# Substitutions in a minibinder against a TfoX/Sxy family protein

The starting design is a 63-residue, three-helix minibinder that lays its second and third helices against a TfoX/Sxy family protein from an Alphaproteobacteria bacterium.

Target: MPVSADFRDHLLDQLEPLGPVSARRMFGGAGLYYGSVMFALLINDVMYLKTNEASQDNFEAAGTEPFSYQRGDKQQALKTLWRVPDEVMDDSDDLLSWSRTAVDAALAASRAKSKSSKKKS

Starting design: QEEEELEEEVEEFEREAEGFVAEWLEWVLGFYYYYRKNSNVSAEEALREFREILEEQLRLIRQ

Co-folded model of the target and the binder:
Amino acid sequence: MPVSADFRDHLLDQLEPLGPVSARRMFGGAGLYYGSVMFALLINDVMYLKTNEASQDNFEAAGTEPFSYQRGDKQQALKTLWRVPDEVMDDSDDLLSWSRTAVDAALAASRAKSKSSKKKS
Amino acid sequence: QEEEELEEEVEEFEREAEGFVAEWLEWVLGFYYYYRKNSNVSAEEALREFREILEEQLRLIRQ
């Protein structure tokens, strides 16, 4: 349900080498941001990371799944936000590596959307 | 109704944001539905939190 302060603060400490990472509250959980760009979701003391087509293979190979929620009678999934494997959560170097990849994917997606919304004929 | 209010907040956000932030918005909406389903929060309170999250994002992208 919510994210614990201990979990959030521990992750922020481990992710400090990434640069300007902050946590912002969302519905009892938290979003992790690199600057103004969200790259992770923390909920129920579980971390989900932004994926792209390439990095998603690593999550699938580890046997994790995207964040899912129920809307009406249907189960839905956030196909670009995948649970971090326990093995990665337990290894600071791996957590940094996977999180760096997520930040890079989020920044690339932000640049693509900005370019798409600036239409000049 | 609650869905109509969500749609209005989304539309206002999209007008205020410079360009469409579809993925971020999809994530926040999914988390909203999760929150409403998995907690005792009222629709009114959850919608207020949703609006505050959108307003904060606008401040971030304008900085």
């Amino acid at each position: 349900m919510p994210v614990s302060a201990d979990f959030r603060d521990h992750l922020l400490d481990q992710l400090e080498p990434l640069g300007p990472v902050s946590a912002r509250r969302m519905f009892g959980g938290a979003g992790l941001y690199y600057g103004s760009v969200m790259f992770a979701l923390l909920i129920n003391d579980v971390m989900y990371l932004k994926t792209n087509e390439a990095s998603q293979d690593n999550f699938e190979a580890a046997g994790t799944e995207p964040f899912s929620y129920q809307r009406g009678d249907k189960q839905q999934a956030l196909k670009t936000l995948w649970r971090v494997p326990d093995e990665v959560m337990d290894d600071s170097d791996d957590l940094l590596s996977w999180s760096r990849t997520a930040v890079d994917a989020a920044l690339a997606a932000s640049r693509a959307k900005s370019k798409s919304s600036k239409k000049k004929s | 109704q609650e869905e109509e209010e969500l749609e209005e907040e989304v539309e206002e956000f999209e007008r205020e944001a410079e360009g469409f932030v579809a993925e971020w918005l999809e994530w926040v909406l999914g988390f909203y539905y999760y929150y409403r389903k998995n907690s005792n929060v009222s629709a009114e309170e959850a919608l207020r939190e949703f609006r505050e999250i959108l307003e904060e994002q606008l401040r971030l992208i304008r900085q």

Several binder aromatics gather around the target's loop residue Phe27, while binder glutamates pair with the target's Arg24, Lys50 and Arg71. All structures and binding changes here are computed, not measured. Each mutant is built on and compared with the baseline, the best design so far.

## E23Y and Y33D

In the binder's second helix, Glu23 bonds to target Lys50 and Thr80, and Tyr33 touches target Tyr69 and hydrogen-bonds to Arg71. True or false: this mutant is predicted to outperform the baseline.

False; they roughly tie. Tyr23 reaches the target's Lys50, Ala109 and Met38 backbone, while Asp33 forms a salt bridge with target Arg71. Gains and losses may cancel.

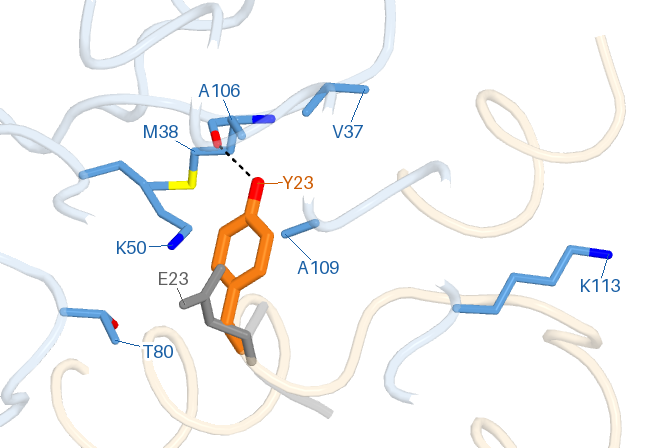
E23Y near target Met38, Lys50 and Ala109, with the old side chain gray, the new one orange and target residues blue. Throughout, dashed lines are the polar contacts of just the one model drawn; the text follows the consensus of the predictions, so the two can differ.

## E26F and Q57R

Binder Glu26 grazes target Leu78, and Gln57, in the third helix, hydrogen-bonds to the target's Ser36 backbone. Do these substitutions improve predicted binding?

No, they bring a large regression, with no reliable pose. A long, charged arginine may fit poorly where glutamine bonded, but either substitution could be responsible.

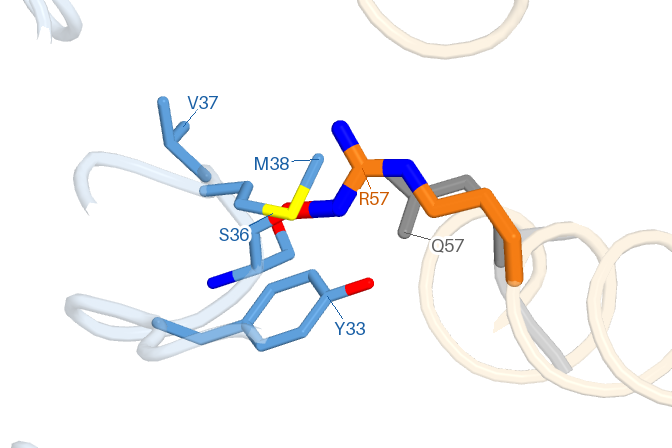
Q57R near target Tyr33, Ser36 and Met38.

## E23G and F31I

Binder Glu23 pairs with target Lys50, while Phe31, in the second helix, nestles among target Met26, Phe27, Gly29, Leu41 and Ile43. Is this pair expected to enhance or reduce affinity?

Neither. Gly23 makes no lasting contact, suggesting that the salt bridge is dispensable here. Ile31 keeps much of the hydrophobic packing and adds target Phe67.

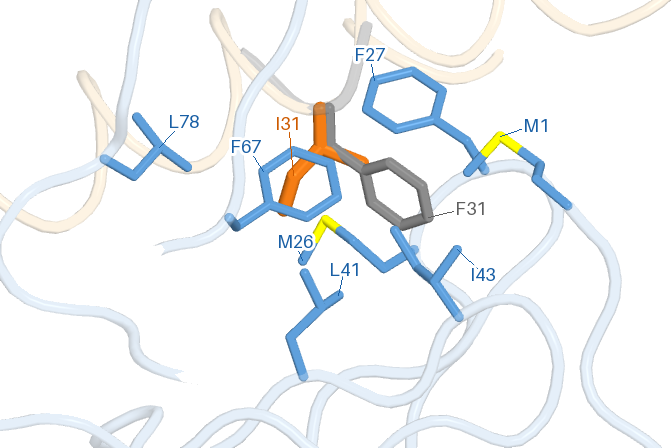
F31I among target Met26, Phe27, Leu41 and Phe67.

## G30F and F31Y

Binder Gly30 skims target Phe67, Tyr69 and Leu78, next to Phe31 in its hydrophobic pocket. Going by predicted binding, would I regret ordering this mutant?

Not really; it is about unchanged. Phe30 spreads across those target residues and their neighbors, and Tyr31 hydrogen-bonds to the target backbone at Met26, Phe27 and Gly29. Binder Tyr33 loses its bond to target Arg71, and the added contacts bring no net benefit.

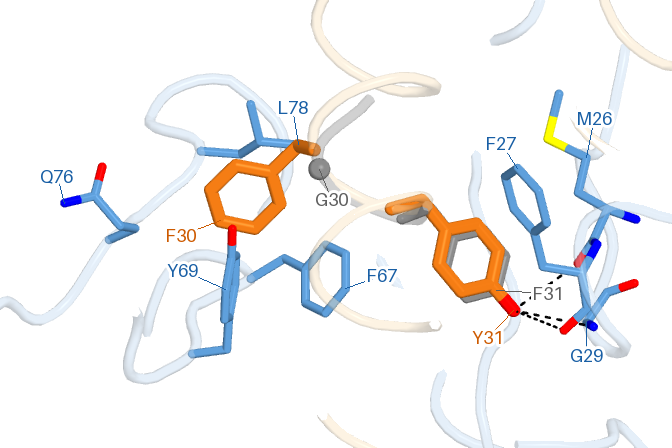
G30F and F31Y near target Met26, Phe27, Phe67 and Tyr69.

## W27E and I53V

Binder Trp27, in the second helix, lies against target Met38, Lys50, Leu78 and Leu81 and hydrogen-bonds to Thr80. Ile53, in the third, touches target Met26 and Phe27. Is this mutant worth pursuing for predicted binding?

Yes, it is predicted to bind better and becomes the baseline. Glu27 keeps the hydrogen bond and most of the packing, adding a salt bridge to target Lys50, while Val53 retains only target Met26. Charge pairing plausibly helps, though the valine may contribute.

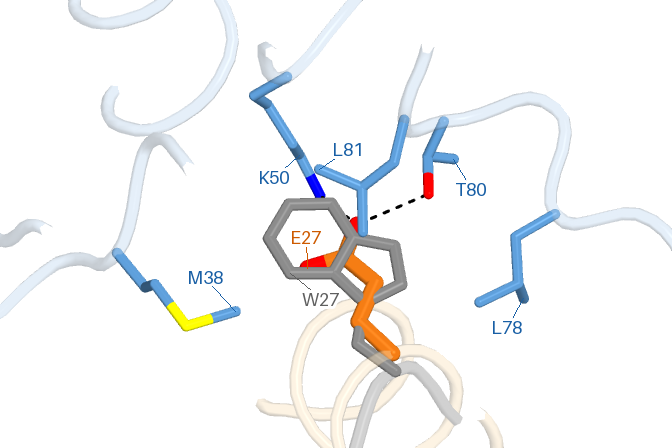
W27E beside target Lys50, Leu78, Thr80 and Leu81.

## F31Y and Y35G

Binder Phe31 and Tyr35, a helical turn apart, both touch target Phe27. True or false: this mutant should outperform the baseline in predicted binding.

False; it falls far behind and has no dependable pose. Tyr31 was tolerated alongside G30F, so suspicion falls on Gly35, which removes a ring and may loosen the helix.

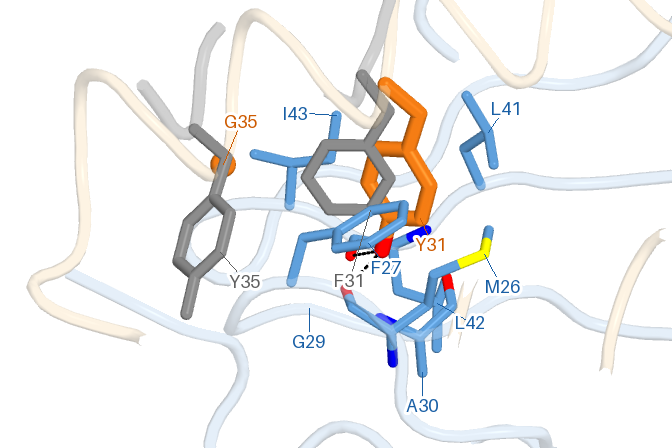
F31Y and Y35G near target Met26, Phe27 and Ile43.

## E23P and F31K

Binder Glu23 still pairs with target Lys50, and Phe31 fills the pocket by target Leu41 and Ile43. Does this mutant represent a predicted improvement?

No, it is far worse, and its placement is uncertain. Proline can disrupt a helix, and lysine would bring charge into a hydrophobic pocket, so both are plausible causes.

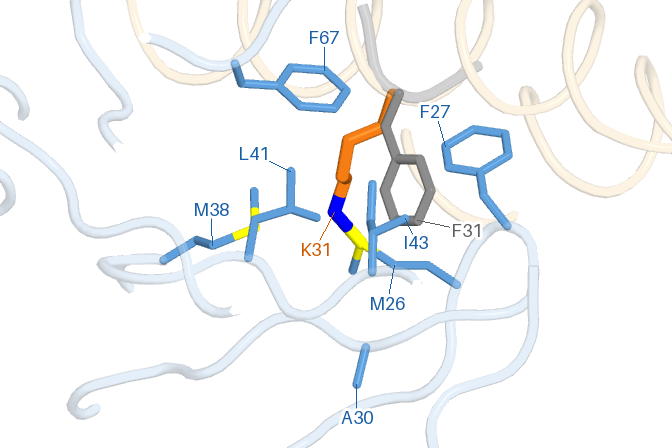
F31K near target Phe27, Leu41 and Ile43.

## F20G and F31I

Phe20, in the binder loop before the second helix, rests on target Ala112 and Lys113, while Phe31 occupies the pocket. Is the expected effect on affinity a rise or a fall?

Neither. Gly20 only brushes the target, and Ile31 keeps just target Phe27 and Leu41. Isoleucine again seems tolerated, although a benefit from glycine could mask a cost.

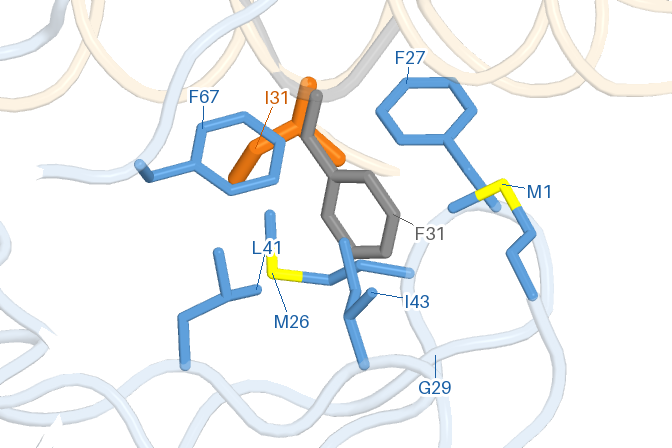
F31I near target Met26, Phe27 and Leu41.

## F20G and S39T

Binder Phe20 touches target Ala112 and Lys113, whereas Ser39, in the loop after the second helix, has no persistent contact. Is this an order I would regret, given the prediction?

No, predicted binding improves, and both substitutions join the baseline. Gly20 barely meets the target, while Thr39 packs against target Met1. The added methyl group may help, as may glycine's freedom in a loop; neither is tested alone.

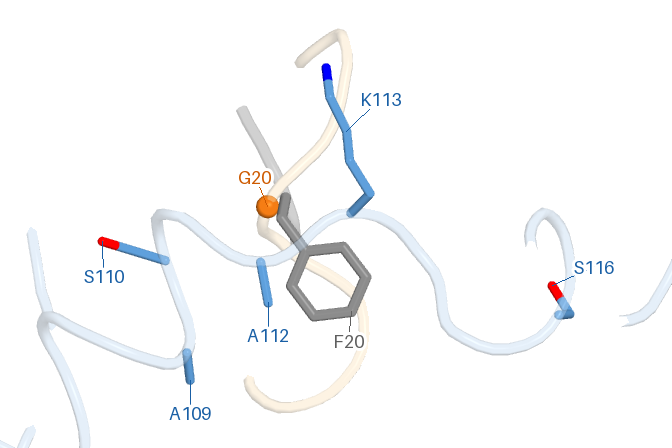
F20G near target Ala109, Ser110, Ala112 and Lys113.

## E23D and F31K

Binder Glu23 contacts target Lys50 and Thr80, and Phe31 sits against target Met26, Leu41 and Ile43. Do the binding predictions make this mutant worth pursuing?

No, it fares far worse, without a trustworthy pose. Aspartate keeps the negative charge, and position 23 has accepted tyrosine and glycine, so burying Lys31 is the likelier problem.

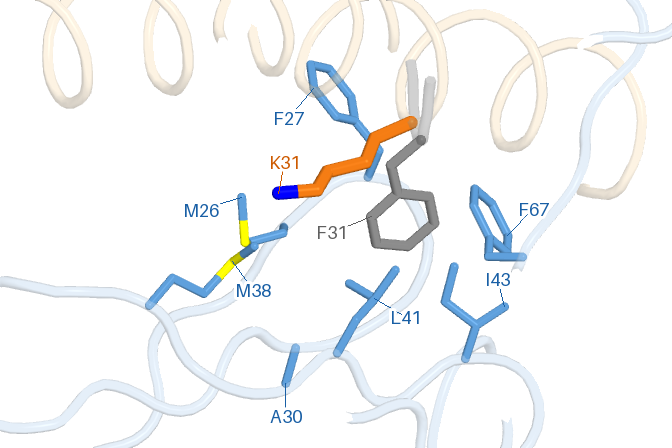
F31K near target Met26, Leu41 and Ile43.

## Y33F and I61R

Binder Tyr33 lies on target Tyr69 and Arg71, hydrogen-bonding to the latter. Ile61, late in the third helix, grazes target Ser36. True or false: this mutant beats the baseline in modelled binding.

False; the two are about level. Phe33 preserves the packing without the hydrogen bond, and Arg61 remains peripheral. The hydroxyl appears to matter little.

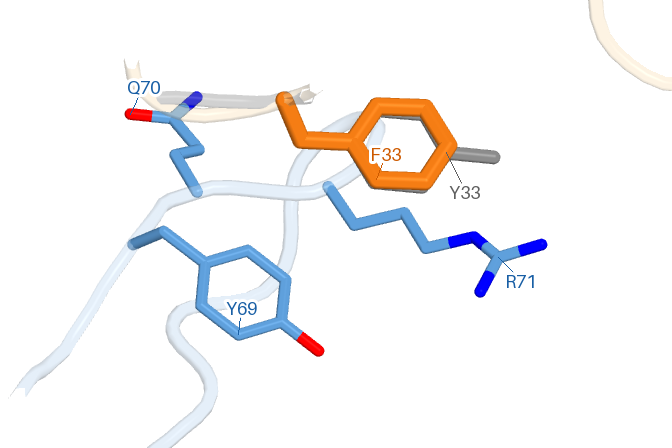
Y33F beside target Tyr69, Gln70 and Arg71.

## E3I and I61F

Glu3, in the binder's first helix, forms a salt bridge with target Arg71, and Ile61 lightly touches target Ser36. Does predicted binding improve?

No, it regresses sharply. Neither new side chain holds a contact, and binder Tyr33 also loses its hydrogen bond to target Arg71. Leaving that arginine without these partners may be costly.

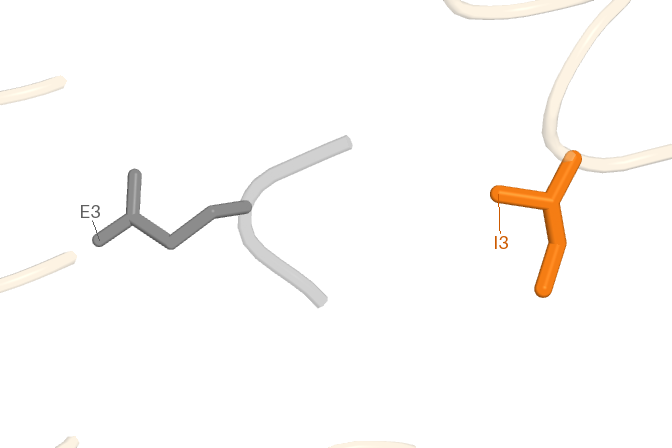
E3I, with the old binder laid onto the new pose and no target residue close enough to draw.

## E27V and F50W

Binder Glu27 bonds to target Lys50 and Thr80, while Phe50, in the third helix, packs against target Phe27. Are these substitutions expected to be affinity-enhancing or affinity-reducing?

Strongly reducing. Val27 touches target Met38, Leu41 and Leu78 but cannot make either polar bond, a likely cost. Trp50 still meets target Phe27, though its bulk may also hurt. Binder Glu7 replaces Glu3 at target Arg71.

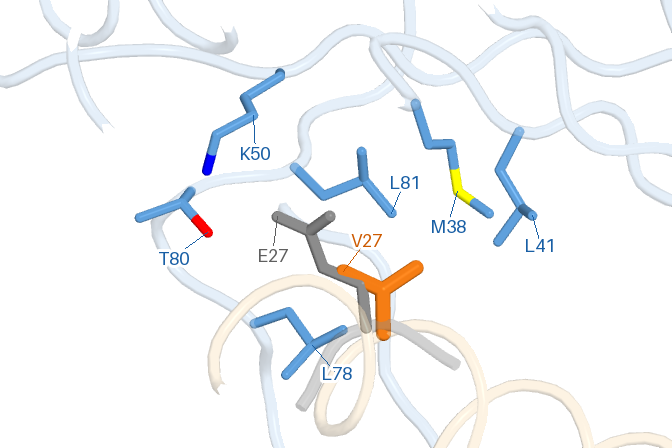
E27V near target Met38, Leu41, Lys50 and Thr80.

## Y35E and F50Y

Binder Tyr35 and Phe50 flank target Phe27 from different helices. Would the predicted binding make me regret this order?

Probably; it is much worse. Both new residues still touch target Phe27, and Glu35 hydrogen-bonds to the target's Gly28 backbone. Added polarity may suit this aromatic cluster poorly. Binder Glu7 again displaces Glu3.

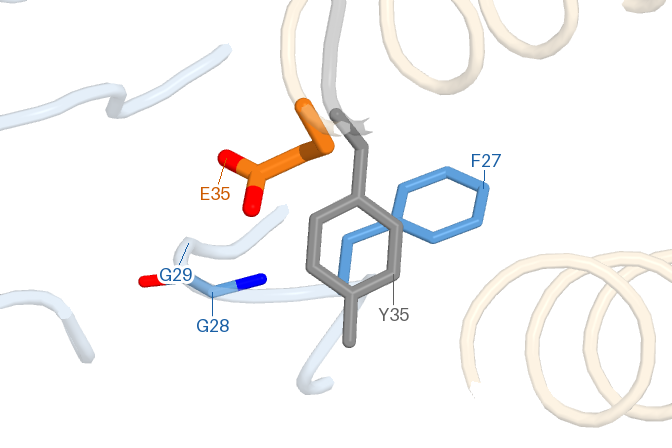
Y35E beside target Phe27, Gly28 and Gly29.

## F31L and Q57N

Binder Phe31 fills the hydrophobic pocket, and Gln57 bonds to the target's Ser36 backbone. Is this mutant worth pursuing on computed binding?

No, it is far weaker. Leu31 keeps most pocket contacts, but the shorter Asn57 bonds to target Tyr33 instead. Binder Trp24 loses target Tyr33 and Met38, and binder Glu3 loses its salt bridge. Since isoleucine was tolerated at 31, the rearrangement near Asn57 may matter more.

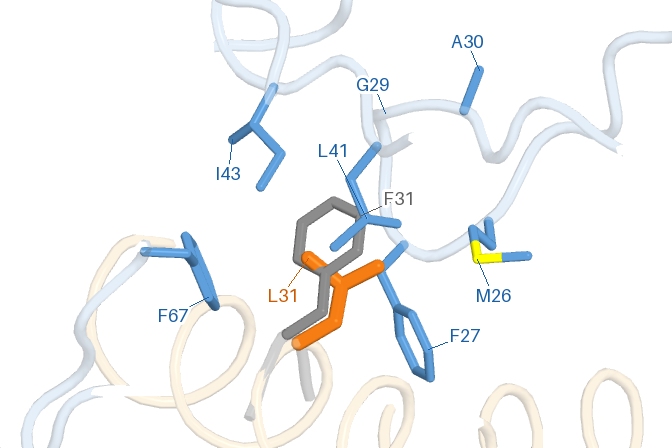
F31L among target Met26, Phe27, Leu41, Ile43 and Phe67.

## G30A and F50Q

Binder Gly30 sits just off target Phe67, Tyr69 and Leu78, and Phe50 meets target Phe27. True or false: this mutant is predicted to surpass the baseline.

False; it underperforms badly. Ala30 touches target Tyr69, while Gln50 contacts target Met26 and bonds to the Phe27 backbone. Binder Glu3 loses its salt bridge. Position 30 accepted phenylalanine earlier, so losing the ring at 50 is the likelier cause.

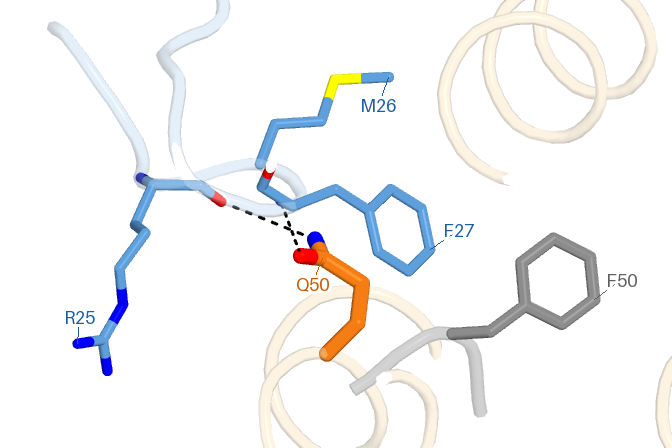
F50Q near target Arg25, Met26 and Phe27, with the old binder laid onto the new pose.

## F31M and A46W

Binder Phe31 occupies the pocket, while Ala46, in the third helix, only grazes target Phe27. Is this a predicted improvement?

No, it is a large regression. Met31 retains the pocket contacts and Trp46 packs against target Phe27, so local contacts do not explain it. Farther away, binder Glu3 loses target Arg71, and binder Leu60 loses target Tyr33 and Ser36.

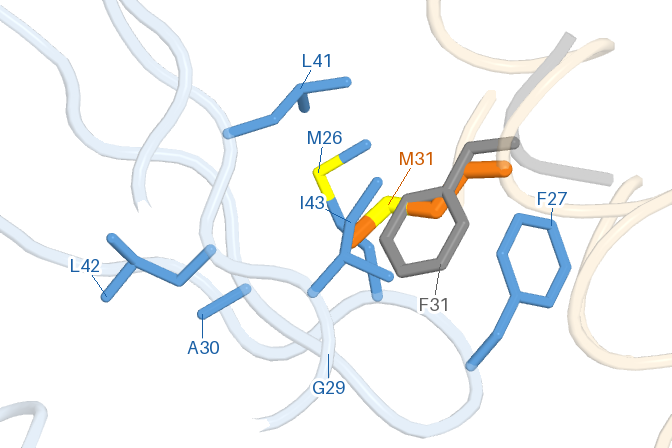
F31M among target Met26, Phe27, Ala30, Leu41 and Ile43.

## The best design and what this target wants

The best design carries F20G, W27E, S39T and I53V. Its modelled interface is confident, and it is predicted to bind far better than the start.

Final design: QEEEELEEEVEEFEREAEGGVAEWLEEVLGFYYYYRKNTNVSAEEALREFREVLEEQLRLIRQ

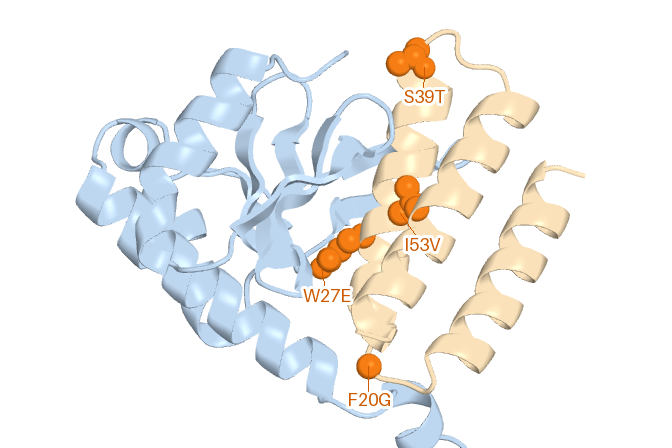
The final complex, with the target pale blue, the binder pale orange and side chains that differ from the start as orange spheres.

Because substitutions come in pairs, lessons about single positions are inferences. The predictions favor a hydrophobic center around target Met26, Phe27, Leu41 and Ile43, supplied by binder Phe31, Tyr35 and Phe50. Isoleucine is tolerated at 31, whereas every mutant altering 35 or 50 fares much worse.

Around that center, they favor binder Glu27 against target Lys50 and Thr80, Gln57 at the target's Ser36 backbone, and Glu3 at target Arg71, a salt bridge missing from many poor mutants. Binder Gly20, Thr39 and Val53 accompany the predicted gains, while positions 23 and 33 accept varied side chains.

The predictions argue against charge in the pocket at binder position 31, glycine or polar replacements for the rings at 35 and 50, and trading polar partners for hydrophobic bulk. Extra contacts alone are no guarantee of better predicted binding.